# Shaping an antibody to a helical face of a Pantoea YmgB/AriR protein

How does an antibody cover an oily surface that has charged side chains in and around it? Burying nonpolar groups is favorable, but a charge that loses its water needs a polar partner. This is the problem posed by a mostly helical site on the target, a biofilm development regulator YmgB/AriR family protein from Pantoea.

Target sequence: MQQTLITSEYEMSAFLQAFDERYDDEKRVLSEAVVFLLARSGRASRKAILLYLIAELEGTQDVIRLNVLRSCLELVTRPADYTDN

Starting antibody Fv: VH: QVHLVQSGAEVKKPGASVKVSCKASGYISSLYEIHWVRQAPGQRLEWMGWIIPKLDDTRYSQKFQDRVTITRDTSASTAYMELSSLRSEDTAVYYCALALIIRFSVVISIWGQGTMVTVSS VL: DIVMTQSPDSLAVSLGERATINCKSSQNLFYSSTNKNLLAWYQQKPGQPPKLLFYWASTRYSGVPDRFSGSGSGTDFTLTISSLQAEDVAVYYCHQYLKSPYTFGGGTKVEIK

In silico complex, binder last:
Amino acid sequence: MQQTLITSEYEMSAFLQAFDERYDDEKRVLSEAVVFLLARSGRASRKAILLYLIAELEGTQDVIRLNVLRSCLELVTRPADYTDN
Amino acid sequence: QVHLVQSGAEVKKPGASVKVSCKASGYISSLYEIHWVRQAPGQRLEWMGWIIPKLDDTRYSQKFQDRVTITRDTSASTAYMELSSLRSEDTAVYYCALALIIRFSVVISIWGQGTMVTVSS
Amino acid sequence: DIVMTQSPDSLAVSLGERATINCKSSQNLFYSSTNKNLLAWYQQKPGQPPKLLFYWASTRYSGVPDRFSGSGSGTDFTLTISSLQAEDVAVYYCHQYLKSPYTFGGGTKVEIK
Repeated sequence: MQQTLITSEYEMSAFLQAFDERYDDEKRVLSEAVVFLLARSGRASRKAILLYLIAELEGTQDVIRLNVLRSCLELVTRPADYTDN
Repeated sequence: QVHLVQSGAEVKKPGASVKVSCKASGYISSLYEIHWVRQAPGQRLEWMGWIIPKLDDTRYSQKFQDRVTITRDTSASTAYMELSSLRSEDTAVYYCALALIIRFSVVISIWGQGTMVTVSS
Repeated sequence: DIVMTQSPDSLAVSLGERATINCKSSQNLFYSSTNKNLLAWYQQKPGQPPKLLFYWASTRYSGVPDRFSGSGSGTDFTLTISSLQAEDVAVYYCHQYLKSPYTFGGGTKVEIK
């Protein structure tokens, strides 16, 4: 299982650039999660990002946001060499 | 519904340490913080630190950083705060409190009943 | 550290009358990531833990009566009790959660005149 550890905005940018541009909404949500975790803990691990996303799922009733959050969970859990095509 | 139950009152001598427990029961969000806040008699509330139990991440107030340690036991759903090198000025009620993450902010919402710690010769 | 200053220190108000509590922070509490002021209000009765009344300065916590309202932005905040009830006798604290250490105001004791 691949480990992700983000400790800077540079690493955050690299993390987000790994995802296809079709995932613009997901990248926005993932950016929000990482910014929060960096500000709060000084780091954003894969586990921390997952826990943040699950907490967001538990706290929202907006169907559009729920679908984006589920997609974010899939993106974070896929292998680094995964391709959609 | 979340409930926080703290360990009982303690009487300590100067120079000793105290360790207060905070057991959480009920449904808790996947990501949350446990904060420790104290209140000396007739004084304002004073924030000491927090822990994210699921990540074992902590942050301490600089005032207490050399003397406070916050830990957790995830199997028991319990957080602990240990304050060392006690002095009479540490006489206070010590609260644990649950902070929920609400869209990029963390607000203390649920408080334990408090633990009176008395430091006297 | 962000210093939180409350006024008045104590306030005596007749039943059914308006109580106004002011809180001033030494720094702006606006957080651009949320577009919210990270200011909370707590009520504390003798021998009890604090209870959350408001967060984001003006957002009412669940179960808080409508006679309470929170307002303000930046560095100046107000908690108002529109019609004081006997059960509102307490000490009220403002609290900033923008920047560590997360500090509280000195409190305002509200009593019945």

Every structure and binding outcome here is computed, not measured. HC and LC mark the antibody's heavy and light chains, and numbering runs sequentially along each chain.

At the start, CDR-H1 lies against target L51, Y52, I54 and A55 and hydrogen-bonds to target E58. HC E33 forms a salt bridge with target R40, while CDR-H3 covers target F36.

## Trial 1: HC R59P/I101V

HC R59P/I101V seems to hurt predicted binding. In CDR-H2, proline gives up a faint contact with target R40. In CDR-H3, valine meets target Y52 and A55, whereas isoleucine meets F36. Some contacts appear elsewhere, but hydrogen bonds from the HC S30 backbone to target E58 and from HC D57 to target S41 disappear, perhaps outweighing the gains. The starting design remains the running best.

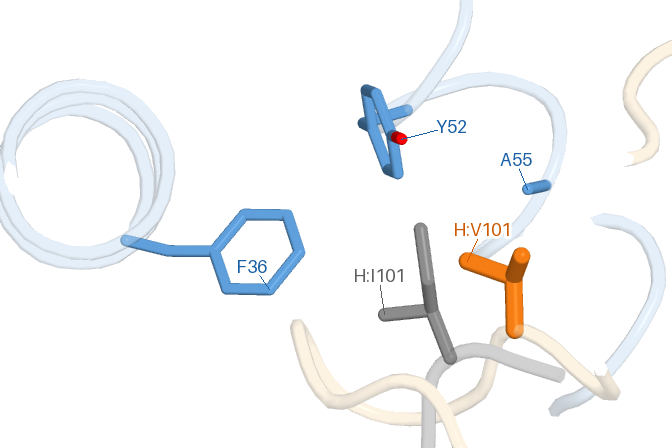
HC I101V with target F36, Y52 and A55; the old side chain is gray, the new one orange and the target residues blue. In every panel, a dashed line is a polar contact in that particular model; the text follows the consensus of the predictions, so the two can differ.

## Trial 2: HC S30A and LC S33Y/Y102L

Introduced into this binder, HC S30A with LC S33Y/Y102L is a predicted improvement. HC A30 loses serine's side-chain hydrogen bond to target E58, keeps the backbone one, and adds target L51 to its contacts with I54 and A55. A methyl group plausibly suits this nonpolar patch.

In CDR-L1, Y33 reaches target V35, where serine has no lasting contact. In CDR-L3, L102 gives up a hydrogen bond to target R40. The credit cannot be divided, and all three changes enter the running best.

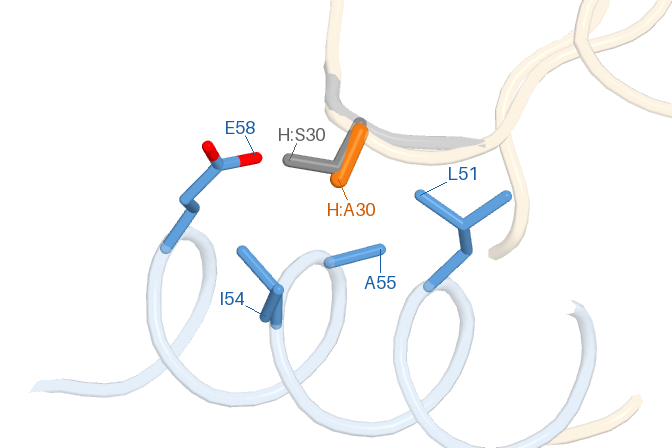
HC S30A with target L51, I54, A55 and E58.

## Trial 3: HC L55F/D57Q/R103K

The thing to know about HC L55F/D57Q/R103K is that it greatly weakens the modelled interaction. In the running best, HC L55 rests on target K47 and A48, HC D57 hydrogen-bonds to target S41, and HC R103 grazes target E56. Larger side chains may crowd CDR-H2, but the variant has no reliable placement against which to check that. The changes are dropped.

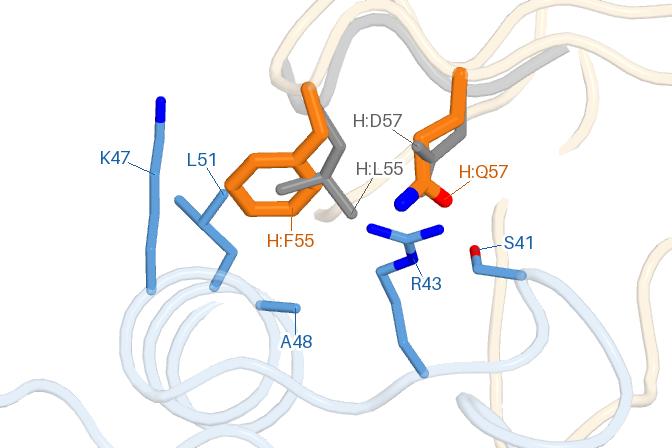
HC L55F/D57Q laid onto the earlier pose, with target S41, R43, K47, A48 and L51.

## Trial 4: HC Y27N/L55Y

Per the model, binding after HC Y27N/L55Y falls far below the running best, and the new contacts are uncertain. HC Y27 both lies against and hydrogen-bonds to target E58, which the shorter asparagine may not reach. Tyrosine also brings a ring to where HC L55 meets target K47 and A48. Neither change is kept.

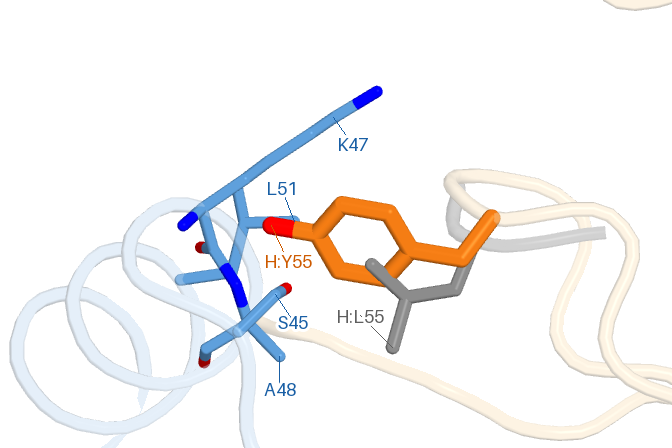
HC L55Y laid onto the earlier pose, with target S45, K47, A48 and L51.

## Trial 5: HC R103E/V106I

Here's my read on HC R103E/V106I: a large expected loss in affinity, so the running best stands. No trustworthy complex emerges. Glutamate at HC 103 could repel nearby target E56, and isoleucine could overfill the space where HC V106 meets target F36 and R40.

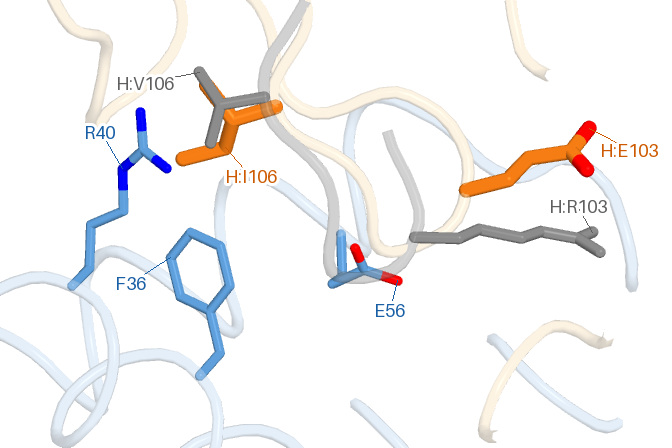
HC R103E/V106I laid onto the earlier pose, with target F36, R40 and E56.

## Trial 6: HC L31I/E33D

HC L31I/E33D seems to hurt computed binding badly, leaving the pose in doubt. HC L31 sits on target L51 and Y52, and isoleucine, which branches nearer the backbone, may fit less well. Aspartate keeps the charge of HC E33 but may be too short for the salt bridge to target R40. Even conservative changes alter geometry, and both are discarded.

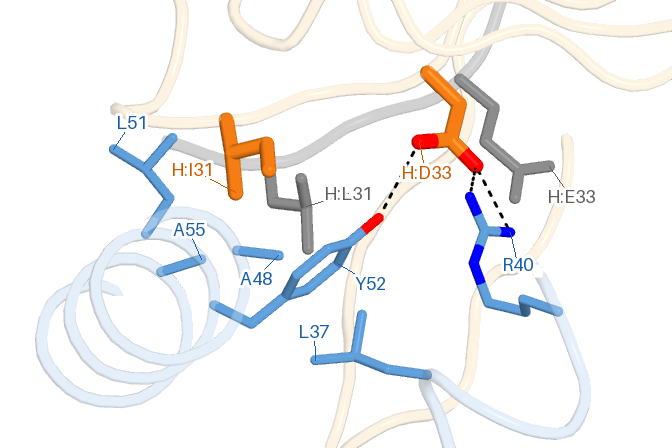
HC L31I/E33D with target R40, L51, Y52 and their neighbors.

## Trial 7: HC L55F/R103L and LC Y33F

In this binder, HC L55F/R103L with LC Y33F is a major predicted setback and is not retained. HC 103 loses its charge near target E56, and LC 33 loses the hydroxyl from the ring touching target V35. A ring at HC 55, beside target K47 and A48, again accompanies a steep loss. That makes it a suspect, although it is never changed alone and this variant's contacts are unresolved.

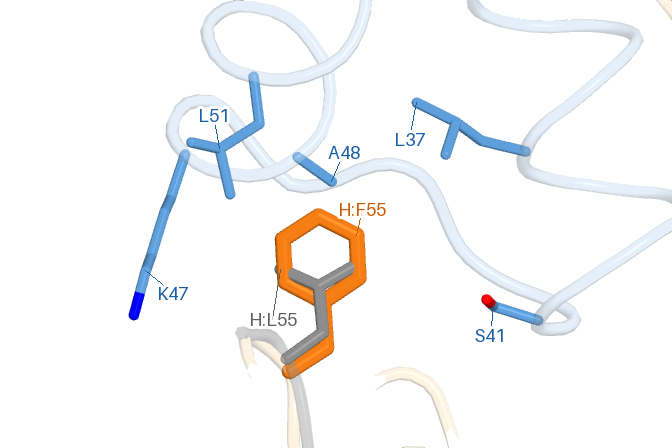
HC L55F laid onto the earlier pose, with target L37, S41, K47, A48 and L51.

## Trial 8: HC A30T/V106T

The point about HC A30T/V106T is that it sharply weakens the predicted interaction, with no dependable pose. Threonine adds bulk and a hydroxyl where HC A30 meets target L51, I54 and A55. At HC 106 it keeps valine's shape but brings a hydroxyl toward target F36 and R40, where shedding water may be costly. The running best is unchanged.

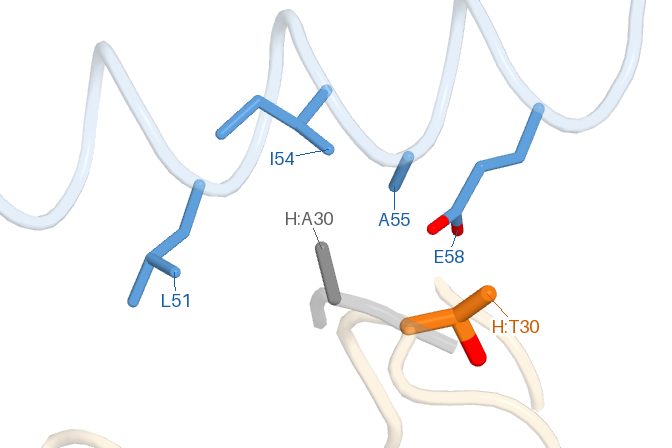
HC A30T laid onto the earlier pose, with target L51, I54, A55 and E58.

## Trial 9: HC A30Y/I101V

Modelled binding after HC A30Y/I101V moves steeply downward, and the pair is set aside. The HC A30 backbone sits close enough to hydrogen-bond to target E58, so there may be little room for tyrosine. Valine trims the HC side chain resting on target F36. The complex is too uncertain to show which matters.

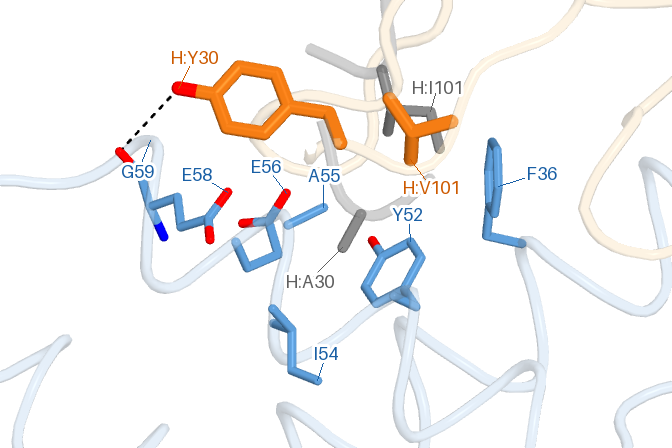
HC A30Y/I101V with target F36, Y52, I54, A55, E58 and their neighbors.

## Trial 10: HC S29R and LC Y33L

My read on HC S29R with LC Y33L is that it probably makes no real difference to predicted affinity. Arginine lies against target E58 in place of serine's hydrogen bond, a reminder that neighboring opposite charges need not form a salt bridge. LC L33 only brushes target V35, on which tyrosine rests. The effects may be small or may cancel, and the running best stays.

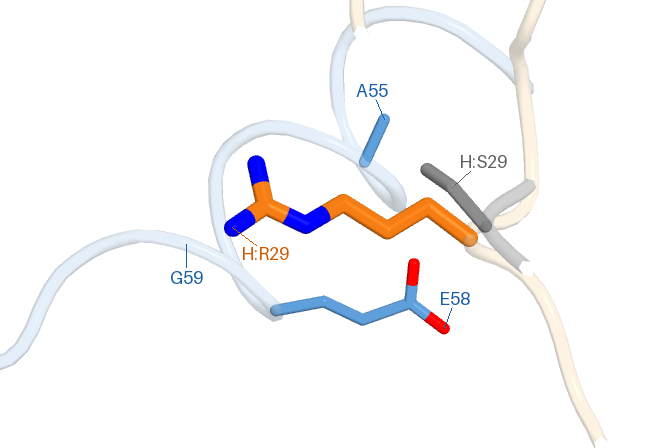
HC S29R with target A55, E58 and G59.

## Trial 11: HC L31P/R59E

HC L31P/R59E appears to damage predicted binding severely, and the variant cannot be placed reliably. Proline removes the leucine lying on target L51 and Y52 and may distort CDR-H1. In the running best, HC R59 hydrogen-bonds to the backbone of target R40, a donor role that a charged glutamate cannot fill. Neither change carries forward.

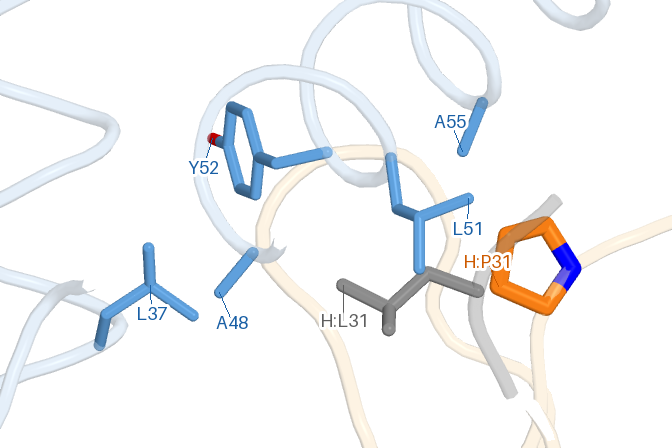
HC L31P with target L37, A48, L51, Y52 and A55.

## Trial 12: HC A30N/H35E

Added to the running best, HC A30N/H35E is a large setback for computed binding and is dropped. Asparagine brings a bigger, polar group to target L51, I54 and A55. HC H35 only skims target R40, and an acid there might be poorly solvated or repel HC E33. Without a credible pose, both explanations are guesses.

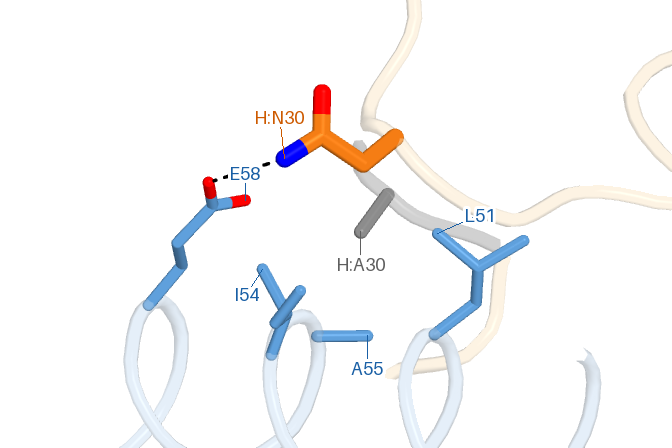
HC A30N with target L51, I54, A55 and E58.

## Trial 13: HC K54E/F104G

The thing to know about HC K54E/F104G is that it strengthens the predicted interaction. HC 104 trades a ring against acidic target E32 for a backbone hydrogen bond to target Y52, and HC R103 gains a backbone hydrogen bond to target E56. Glycine's flexibility may let CDR-H3 settle closer.

HC 54 loses its backbone hydrogen bond to target K47 and now only grazes K47 and L51, though an acid may suit that lysine's surroundings. HC L55 also leaves target K47, while HC R59 gains a hydrogen bond to the target A39 backbone. Both changes join the running best, their separate shares unknown.

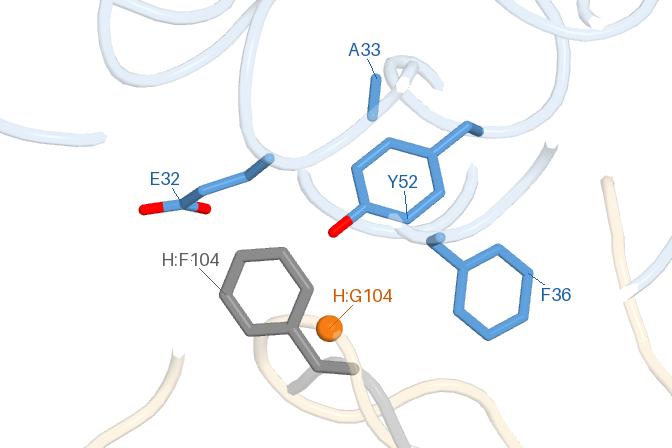
HC F104G with target E32, A33, F36 and Y52.

## Trial 14: HC A99G and LC Y97E

Per the model, binding after HC A99G with LC Y97E moves upward, and both changes are kept. HC 99, in CDR-H3, has no stable target contact before or after. LC 97, in CDR-L3, goes from none to a light touch on target R40. That arginine gains packing from HC I52 and loses the hydrogen bond from HC R59 to its backbone. Charge attraction or a loop adjustment could help, but the contacts do not clearly explain the gain.

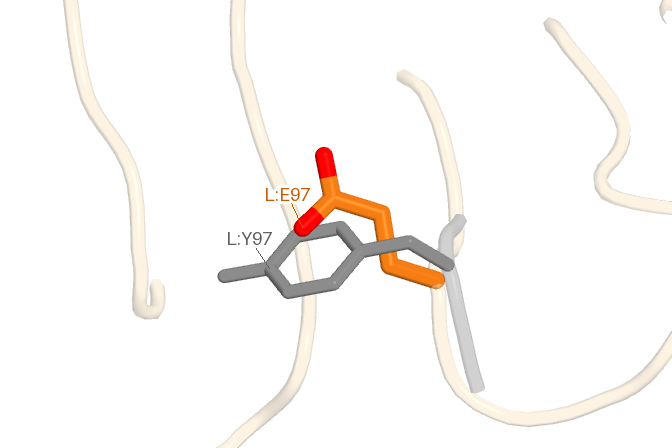
LC Y97E, with no target residue close enough to be drawn.

## Trial 15: HC Y27R/L55P

My read on HC Y27R/L55P is a large loss in expected affinity. Arginine keeps neither the hydrogen bond nor the packing that HC Y27 makes with target E58. Proline leaves target A48 and merely brushes R43. Despite some new contacts elsewhere, HC S29 loses its hydrogen bond to target E58 and HC A30 lifts off target L51 and I54, suggesting that CDR-H1 slips. The changes are discarded.

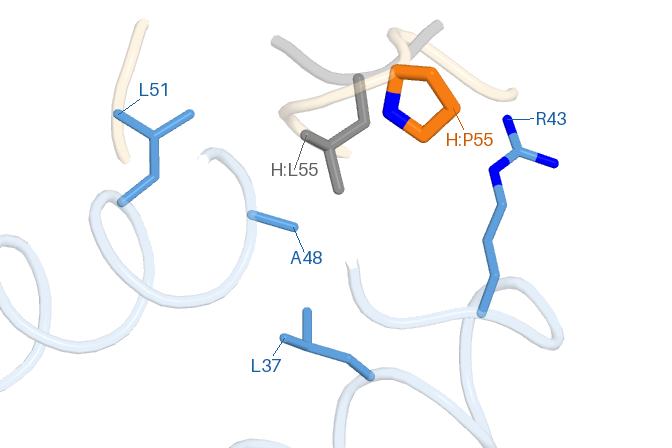
HC L55P with target L37, R43, A48 and L51.

## What the target wants

The overall best is the trial 14 design, which carries HC S30A/K54E/A99G/F104G and LC S33Y/Y97E/Y102L. It is predicted to bind far better than the start, with a confidently modelled interface.

Final design: VH: QVHLVQSGAEVKKPGASVKVSCKASGYISALYEIHWVRQAPGQRLEWMGWIIPELDDTRYSQKFQDRVTITRDTSASTAYMELSSLRSEDTAVYYCALGLIIRGSVVISIWGQGTMVTVSS VL: DIVMTQSPDSLAVSLGERATINCKSSQNLFYSYTNKNLLAWYQQKPGQPPKLLFYWASTRYSGVPDRFSGSGSGTDFTLTISSLQAEDVAVYYCHQELKSPLTFGGGTKVEIK

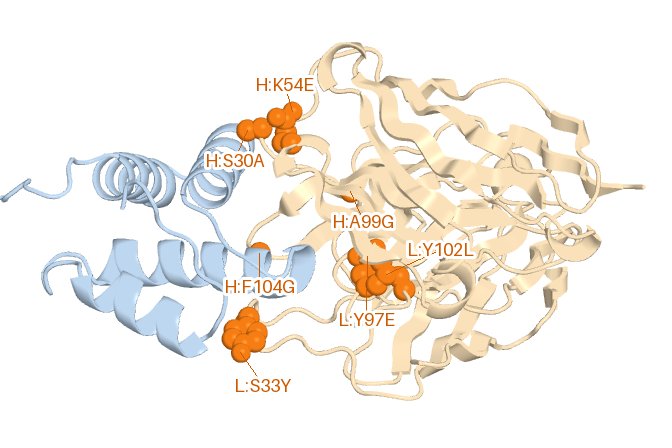
The final complex, with the target pale blue, the binder pale orange and side chains that differ from the start as orange spheres.

Because the changes come in groups, preferences at single positions are inferences. Along the target's L51 to A55 stretch, the predictions favor a small alanine at HC 30 and leucine at HC 31, with HC Y27 and S29 offering hydroxyls to target E58. Around target R40, they favor a full-length glutamate at HC 33 and nonpolar cover from HC W50, I52 and V106, perhaps aided by an acid at LC 97.

The favored design also sets aliphatic HC I101 and V106 on target F36, HC L55 on target A48, acidic HC D57 by target S41 and R43, and the LC Y33 ring on target V35. Glycine at HC 104 accompanies backbone hydrogen bonds from CDR-H3 to target Y52 and E56.

The predictions disfavor combinations that put larger or polar groups at HC 30, aromatic rings or proline at HC 55, or proline or glutamate at HC 59. They likewise disfavor those that replace HC Y27, L31, E33, I101, R103 or V106, even with a close chemical relative.